Antibody Fv design against a Gluconobacter HTH cro/C1-type domain

Target, an HTH cro/C1-type domain-containing protein from Gluconobacter (possibly one domain of it): MPNLTKIIARNVKALRLERDLTISIFAAKAFLSEELVSEIEEGIHRPTPEELLQISEAFQISPSRLLSDH

Starting Fv: VH: QVQLVQSGGGVVQPRRSLRLSCAASGFTFSDYYMHWVRQAPGKGLEWVAVIGFLGITKYYADSVKGRFTVSRDNSKNTLYLQMNSLRAEDTSVYYCARLIIALVTPTSASLYFDTWGQGTLVTVSS VL: QPVLTQPPSASGSPGQRVTISCSGSSSLVERNYINWYQQLPGTAPKLLIYSNNKRPSGVPDRFSGSKSGTSASLAISGLQSEDEAVYYCAAPDPNRRGHFVFGGGTKLTVL

A model of the two together, with the target as the first chain:
């Protein structure tokens, strides 16, 4: 059983760093708090479906990319 | 160079519909969140709606939620506001505005409207 | 509903310095960035000050912004007749995603 919270955490952090985004800029682009983004990237908070859509839109990618092990 | 040119206003009866357009030029439209702000005659500015880059994330002021729909067509560089079930209190000049998200410190960002459309008057009267 | 409070009016004579206040809660003002917009009669708002105290290109340096605690201030030095306008402070709503709060506006009269 894949740990989806950890998969999302790794993908969000990797995508953010690929784009040279700070947590504060990314949080603003995603309509999320900096604290929530940190918790997501640490694997403490599993994003809700709404939060996944906001994150995918901020990265301008498909939501499925956030859920993928690849 | 950055421009927002609005159209689609007019006089309309209560409970009718109207669609406003805001055409963007001079920048990569799909890289920016877009907002609607309105101003009733003789009154202050009231925030109305926001739309994200791909038209997925949308938020509305309580006064318009369920009646207004914001949308965008990135292939046409155009922002829209669909206004249904119009009421007298919706009478306003409607402005579109481009949101800037700017880094202030390594751990903080500020959000502001750097460019506004010229405004479109909507009058709702019987 | 969070509120930014401004005096409804202000006045000054040509050449004088005028300040316009903007106050609110700690989360709305102290822990946030305040922007100022100028609205000349019959025109769209124009960005005047962003990030508390920064001027966009084309805004004269006689316009300045500051913030202390729960109060922000717009100062206009060397007041000119064309400064007669309504001035709005604004900030993102700290509790509602994507929302913005505008002050009620201050109508500046040049005497």
């Amino acid at each position: 059983m894949p740990n989806l919270t950890k998969i999302i955490a790794r993908n969000v952090k990797a995508l953010r760093l690929e784009r040279d985004l700070t947590i504060s800029i990314f949080a603003a682009k995603a309509f999320l708090s900096e604290e929530l983004v940190s918790e997501i990237e640490e694997g403490i908070h599993r994003p809700t479906p709404e939060e996944l859509l906001q994150i995918s839109e901020a990265f301008q990618i498909s939501p499925s990319r956030l859920l993928s092990d690849h | 160079q950055v421009q927002l040119v609005q159209s689609g206003g007019g006089v309309v009866q209560p409970r009718r519909s109207l669609r406003l357009s805001c055409a963007a030029s001079g920048f990569t439209f799909s890289d920016y969140y877009m907002h609607w702000v309105r101003q009733a005659p003789g009154k202050g500015l009231e925030w109305v709606a926001v739309i994200g880059f791909l038209g997925i994330t949308k938020y509305y002021a309580d006064s318009v939620k369920g009646r207004f729909t914001v949308s965008r067509d990135n292939s046409k560089n155009t922002l829209y506001l669909q206004m249904n079930s119009l009421r007298a209190e919706d009478t306003s000049v409607y402005y579109c505005a481009r949101l800037i998200i700017a880094l202030v410190t390594p751990t903080s960002a500020s959000l502001y409207f750097d460019t506004w459309g010229q405004g479109t008057l909507v009058t709702v009267s019987s | 509903q969070p509120v930014l409070t401004q005096p409804p009016s202000a006045s000054g004579s040509p050449g004088q310095r005028v300040t316009i206040s903007c106050s609110g809660s700690s989360s709305l003002v102290e822990r946030n960035y305040i922007n100022w917009y100028q609205q000349l009669p019959g025109t769209a708002p124009k960005l005047l000050i962003y990030s508390n105290n920064k001027r966009p290109s084309g805004v004269p340096d006689r316009f300045s912004g500051s913030k202390s605690g729960t109060s922000a201030s717009l100062a206009i030095s060397g007041l000119q007749s064309e400064d007669e306008a309504v001035y709005y402070c604004a900030a993102p709503d700290p509790n509602r995603r994507g929302h913005f709060v505008f002050g009620g506006g201050t109508k500046l009269t040049v005497l």

The site takes in helical target residues such as S24, I25, A28, K29, E50, Q54 and E57, along with loop residues T22, F31 and Q60. The heavy-chain loops make most of the starting contacts, CDR-H2 around E57 and F31 and CDR-H3 from T22 to K29, while light-chain R97 also reaches F31. Numbering is sequential along each chain, and residues without a chain label are the target's. Nothing here has been assayed: all structures and effects on binding are computed. Each step modifies the working design, the best so far, and is compared with it.

Step 1. Heavy-chain G52R and I101F enter together. The glycine only grazes E57, and the isoleucine rests against A28 and K29. Incorporating the pair is predicted to reduce affinity sharply, and it is dropped. The variant has no reliable pose. Both replacements add bulk, so crowding is plausible, but neither can be singled out.

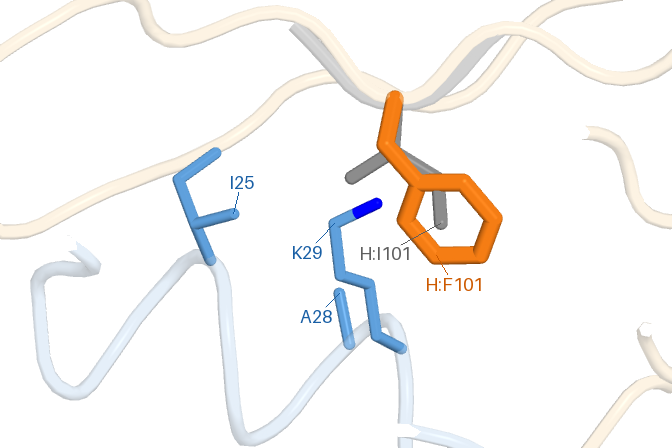
Heavy-chain I101F, laid onto the earlier design's pose near I25, A28 and K29, with the old side chain gray, the new one orange and target residues blue. Only one of the repeated predictions is pictured each time, with dashes for its possible hydrogen bonds; the description keeps to bonds found in a majority of the models.

Step 2. Heavy-chain I56T replaces a residue that lies against E57 and hydrogen-bonds to it through the backbone. Under this replacement, predicted affinity goes down, so isoleucine stays. The variant's placement is uncertain. Threonine is smaller and more polar, and may cover the carbon portion of E57 less well.

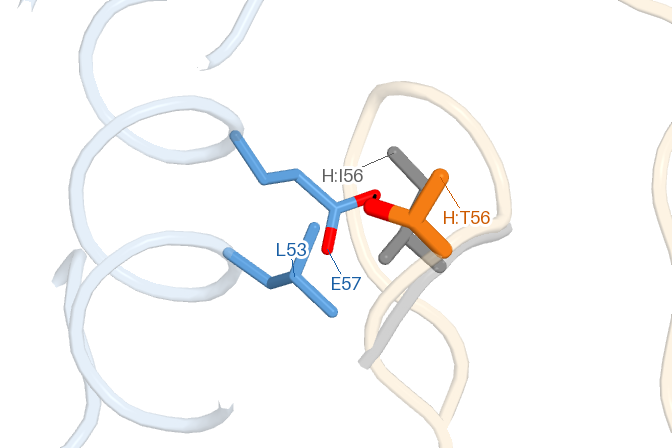
Heavy-chain I56T with target L53 and E57.

Step 3. Heavy-chain L54N alters another residue that both leans on E57 and makes a backbone hydrogen bond to it. It renders the binder less potent in the prediction and is not kept. Asparagine retains the bond but loses the packing, which suggests that leucine's nonpolar surface contributes something of its own.

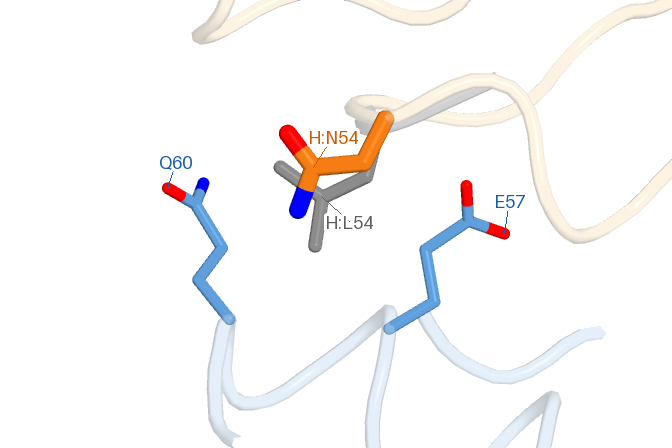
Heavy-chain L54N with target E57 and Q60.

Step 4. Heavy-chain L54K and I101Y replace the leucine against E57 and the isoleucine against A28 and K29. The thing to know about this pair is that it is expected to weaken the interaction greatly. It is discarded, and yields no trustworthy pose. As in step 1, an aromatic ring at heavy-chain 101 may be too large, though both tests include a second replacement.

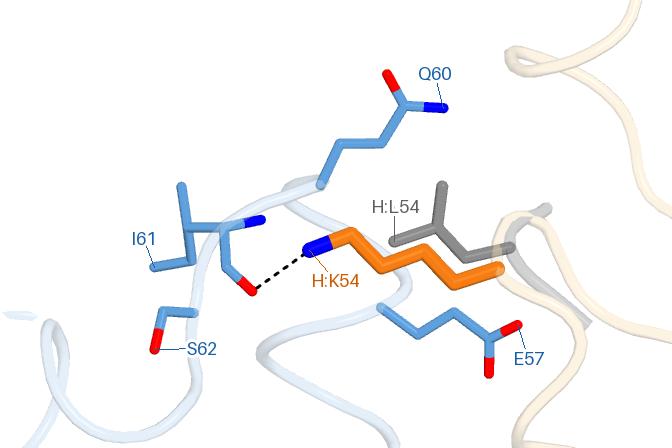
Heavy-chain L54K with target E57, Q60, I61 and S62.

Step 5. Heavy-chain Y59R replaces a tyrosine that touches F31 and hydrogen-bonds to E50 and Q54. The computed effect on binding is positive, and the variant becomes the working design. Arginine preserves the F31 and Q54 contacts and forms a salt bridge with E50, so charge pairing is the likely benefit. Nearby, light-chain R97 gains contact with S33 and loses its hydrogen bond to the F31 backbone.

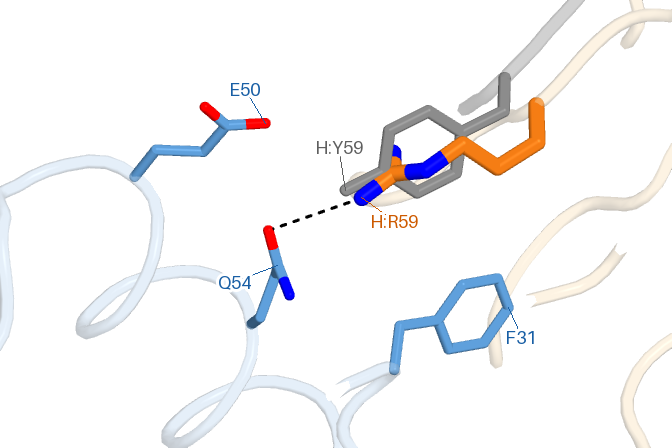
Heavy-chain Y59R with target F31, E50 and Q54.

Step 6. Heavy-chain T57S removes a methyl group from a residue that touches F31 and hydrogen-bonds to E57 through both backbone and side chain. The model calls binding weakened relative to the working design, which keeps its threonine. Serine makes the same contacts, so they do not explain the loss. The methyl may tighten the fit or help orient the hydroxyl.

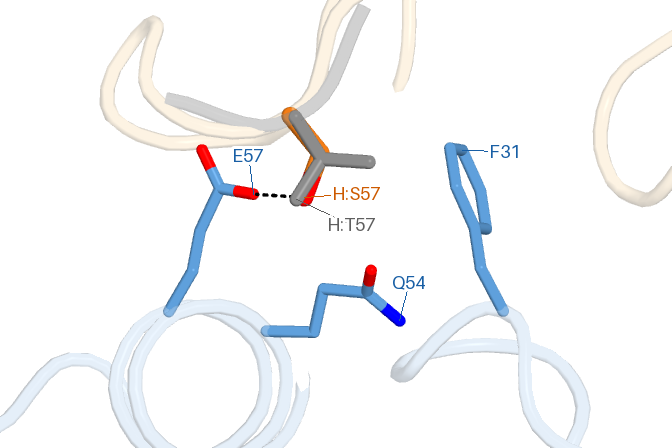
Heavy-chain T57S with target F31, Q54 and E57.

Step 7. Heavy-chain T57R puts a long, positive side chain in place of that same threonine between F31 and E57. Incorporating it is expected to reduce affinity severely, and it is set aside. No dependable pose emerges. Although acidic residues lie close by, the space probably suits threonine's compact shape and cannot take arginine.

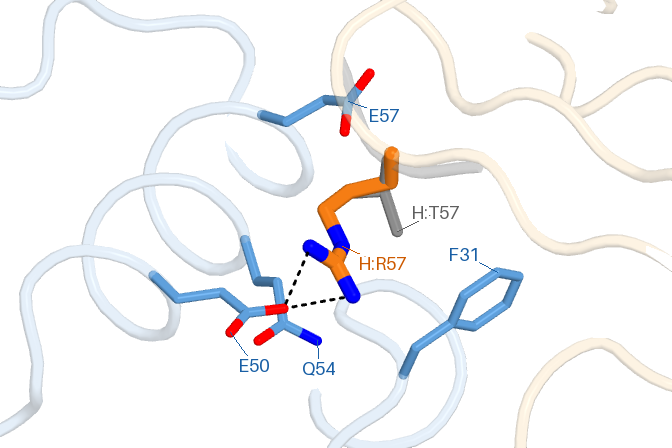
Heavy-chain T57R with target F31, E50, Q54 and E57.

Step 8. Heavy-chain L103R and T107S both fall in CDR-H3, where the leucine lies against T22 and I25 and the threonine just brushes S24 and E34. Under these replacements, modelled affinity goes up, and both are carried forward. Arginine keeps leucine's contacts and hydrogen-bonds to the D20 backbone, while serine makes a backbone hydrogen bond with S24. Heavy-chain I101 and A109 now reach I25, and heavy-chain F53 gains a backbone bond to E57. The loop seems better seated, but the credit cannot be divided.

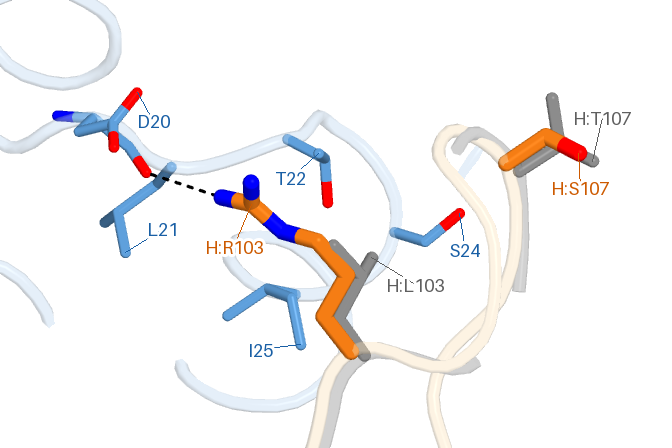
Heavy-chain L103R and T107S with target D20, T22, S24 and I25.

Step 9. Heavy-chain R103Y replaces the new arginine, which contacts T22, I25 and the D20 backbone. This renders the binder less potent according to the model, so arginine remains. Tyrosine touches only T22. A rigid ring probably cannot follow the surface over I25 as a flexible chain does.

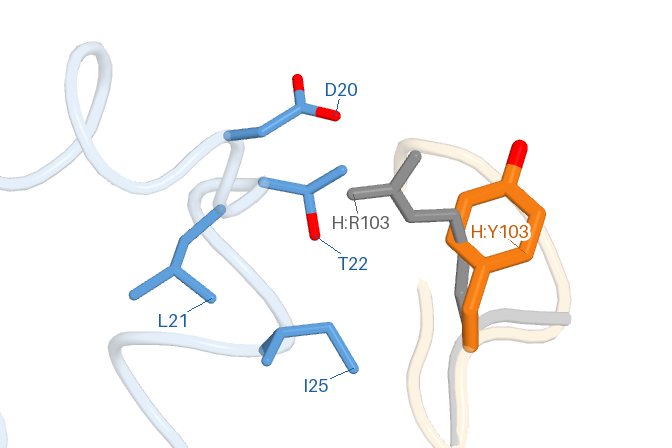
Heavy-chain R103Y with target D20, T22 and I25.

Step 10. Heavy-chain L54F enlarges the leucine against E57, and heavy-chain S107T reverts the serine bonded to S24. Together they are predicted to weaken the interaction, and neither is kept. Phenylalanine holds the E57 contacts and adds Q60, to which heavy-chain S30 gains a backbone hydrogen bond. Threonine loses the S24 bond. That loss could outweigh the additions, though the ring may carry its own cost.

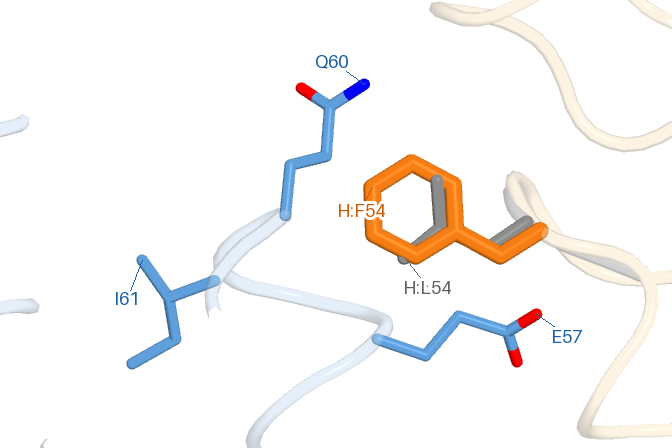
Heavy-chain L54F with target E57, Q60 and I61.

Step 11. Heavy-chain F53W enlarges a ring that sits against E57, A58 and Q60 and whose residue makes a backbone hydrogen bond to E57. The predicted effect on binding is negative, and phenylalanine stays. Tryptophan keeps the bond and the Q60 contact but trades packing against E57 and A58 for K29. The larger ring may be unable to settle into the same recess.

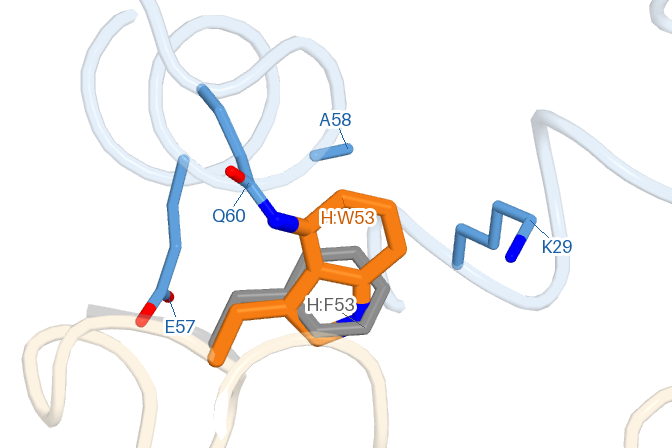
Heavy-chain F53W with target K29, E57, A58 and Q60.

Step 12. Heavy-chain R59D and light-chain R97G remove two arginines. In the current pose, the first touches F31 and hydrogen-bonds to Q54, and the second lies along F31, L32 and S33. The computed call is much weaker binding, so the working design stands. Aspartate finds no lasting contact, glycine hardly reaches F31, and heavy-chain I101 slips off I25. Uncovering F31 and placing a negative charge near E50 could each contribute.

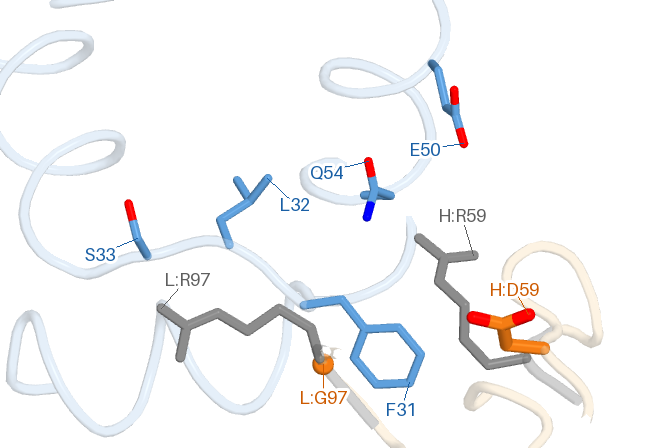
Light-chain R97G and heavy-chain R59D with target F31, L32, S33, E50 and Q54.

Step 13. Heavy-chain I101V shortens the side chain touching I25, A28 and K29. Incorporating it is not expected to alter affinity appreciably, and isoleucine is retained. Valine still meets I25 and K29, so this residue's contact with A28 appears dispensable.

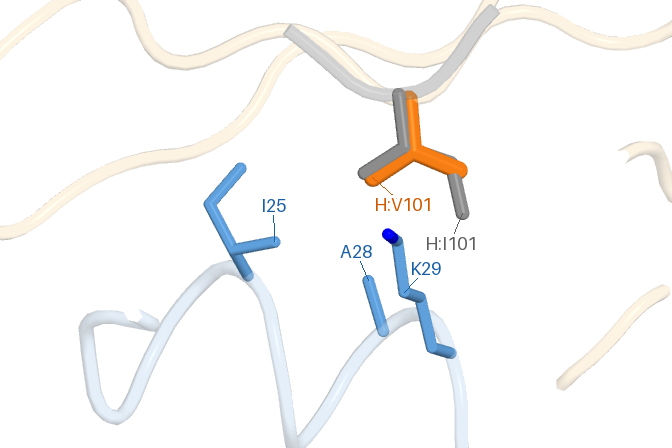
Heavy-chain I101V with target I25, A28 and K29.

Step 14. Heavy-chain D31E lengthens an acidic residue that hydrogen-bonds to Q60. Under this replacement, predicted affinity holds about steady, and aspartate stays. Glutamate only skims Q60, which implies that the bond is worth little, perhaps because water competes for it.

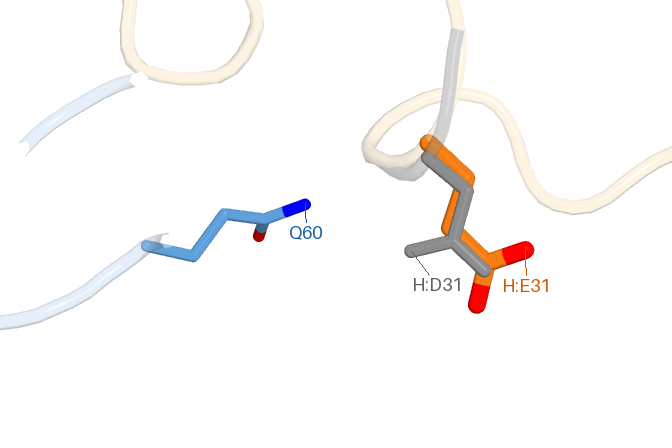
Heavy-chain D31E with target Q60.

Step 15. Heavy-chain V50W enlarges a valine against F31, and heavy-chain R103E reverses the charge of the residue contacting D20, T22 and I25. The pair renders the binder far less potent in the model and is rejected. Tryptophan still touches F31, but heavy-chain T57 and R59 no longer do, and heavy-chain F53 loses its bond to E57. Glutamate keeps only I25. New contacts, heavy-chain I56 with L53 and heavy-chain P106 with T22, do not compensate. Crowding at F31 and repulsion near D20 are both possible causes.

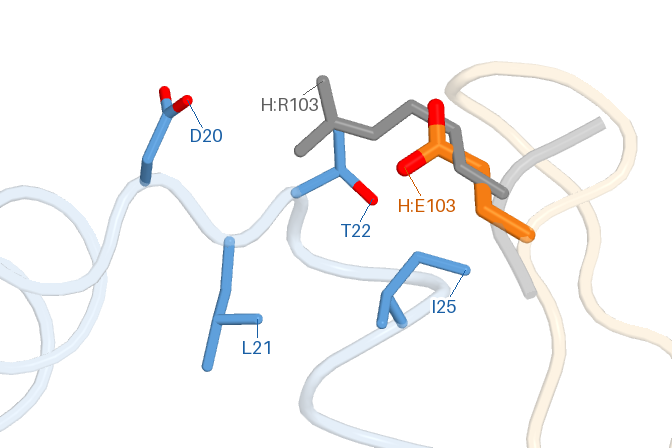
Heavy-chain R103E with target D20, T22 and I25.

Step 16. Heavy-chain F53H puts a smaller, more polar ring where phenylalanine meets E57, A58 and Q60. It is predicted to leave the interaction essentially alone, and the working design is unchanged. Histidine loses A58 but keeps the other contacts, including the backbone bond. Read with step 11, this suggests that modest size and contact with E57 matter more than touching A58.

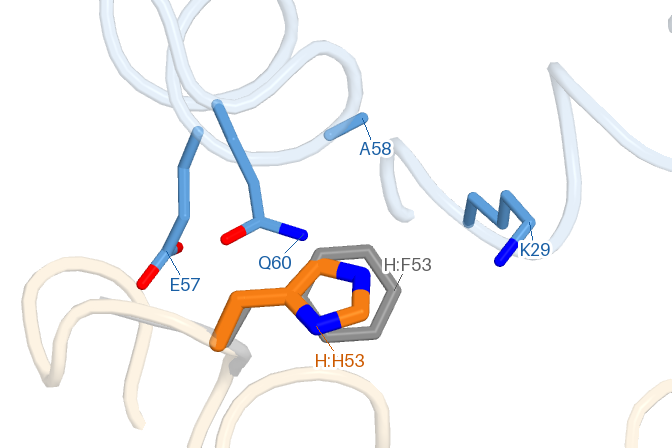
Heavy-chain F53H with target K29, E57, A58 and Q60.

Step 17. Heavy-chain Y33Q replaces a tyrosine that lies against K29 and F31 and hydrogen-bonds to the K29 backbone. The modelled effect on binding is strongly positive, and the replacement is adopted. Glutamine still touches F31 and bonds to the backbones of both A28 and K29. Its slim amide probably suits the carbonyls at this helix end better than a bulky phenol does. Heavy-chain S30 and L54 gain contacts with Q60. Heavy-chain R59 leaves F31 and heavy-chain R103 loses its D20 bond, so neither contact seems essential.

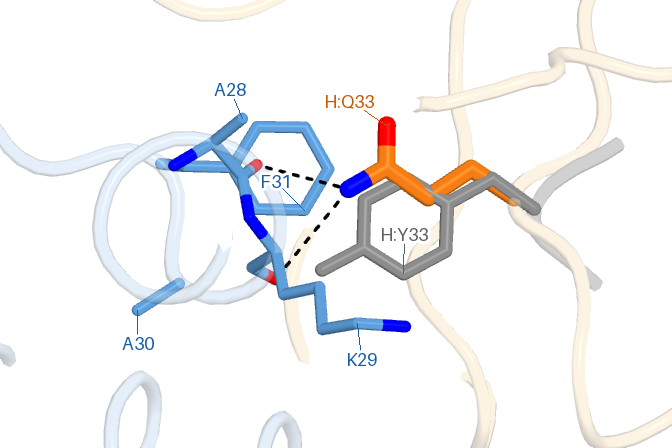
Heavy-chain Y33Q with target A28, K29 and F31.

The best design overall carries heavy-chain Y33Q, Y59R, L103R and T107S. It is predicted to bind far better than the starting Fv, with a confidently modelled interface.

Final Fv: VH: QVQLVQSGGGVVQPRRSLRLSCAASGFTFSDYQMHWVRQAPGKGLEWVAVIGFLGITKRYADSVKGRFTVSRDNSKNTLYLQMNSLRAEDTSVYYCARLIIARVTPSSASLYFDTWGQGTLVTVSS VL: QPVLTQPPSASGSPGQRVTISCSGSSSLVERNYINWYQQLPGTAPKLLIYSNNKRPSGVPDRFSGSKSGTSASLAISGLQSEDEAVYYCAAPDPNRRGHFVFGGGTKLTVL

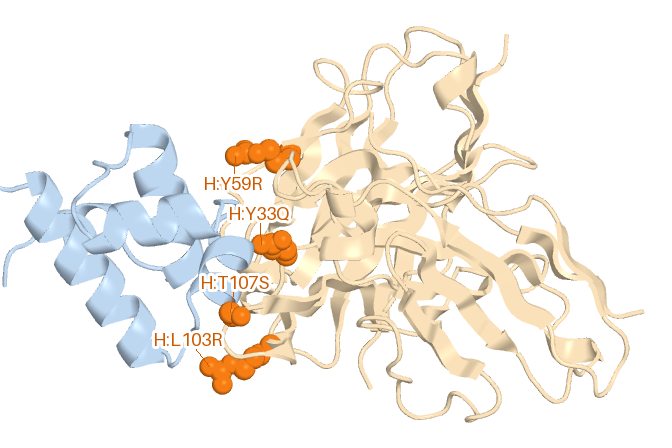
The final complex, with the target pale blue, the binder pale orange and side chains that differ from the start as orange spheres.

The predictions favor a binder that grips E57 with the backbone of heavy-chain 53 to 57. That stretch prefers a moderate ring at 53, nonpolar leucine and isoleucine at 54 and 56, and threonine at 57. They also favor glutamine at heavy-chain 33 for the A28 and K29 backbone, and arginine at heavy-chain 59 for E50 and Q54. F31 remains covered by heavy-chain Q33, V50 and T57 and light-chain R97. Around S24 and I25, the favored combination is isoleucine or valine at heavy-chain 101, arginine at 103 and serine at 107.

On the heavy chain, the predictions argue against tryptophan at 53, tyrosine at 103, small polar residues at 54 or 56, and serine or arginine at 57. Added bulk at heavy-chain 50, 52 or 101, acidic residues at heavy-chain 59 or 103, and removal of the light-chain R97 side chain also look risky, although each is tested only alongside another replacement.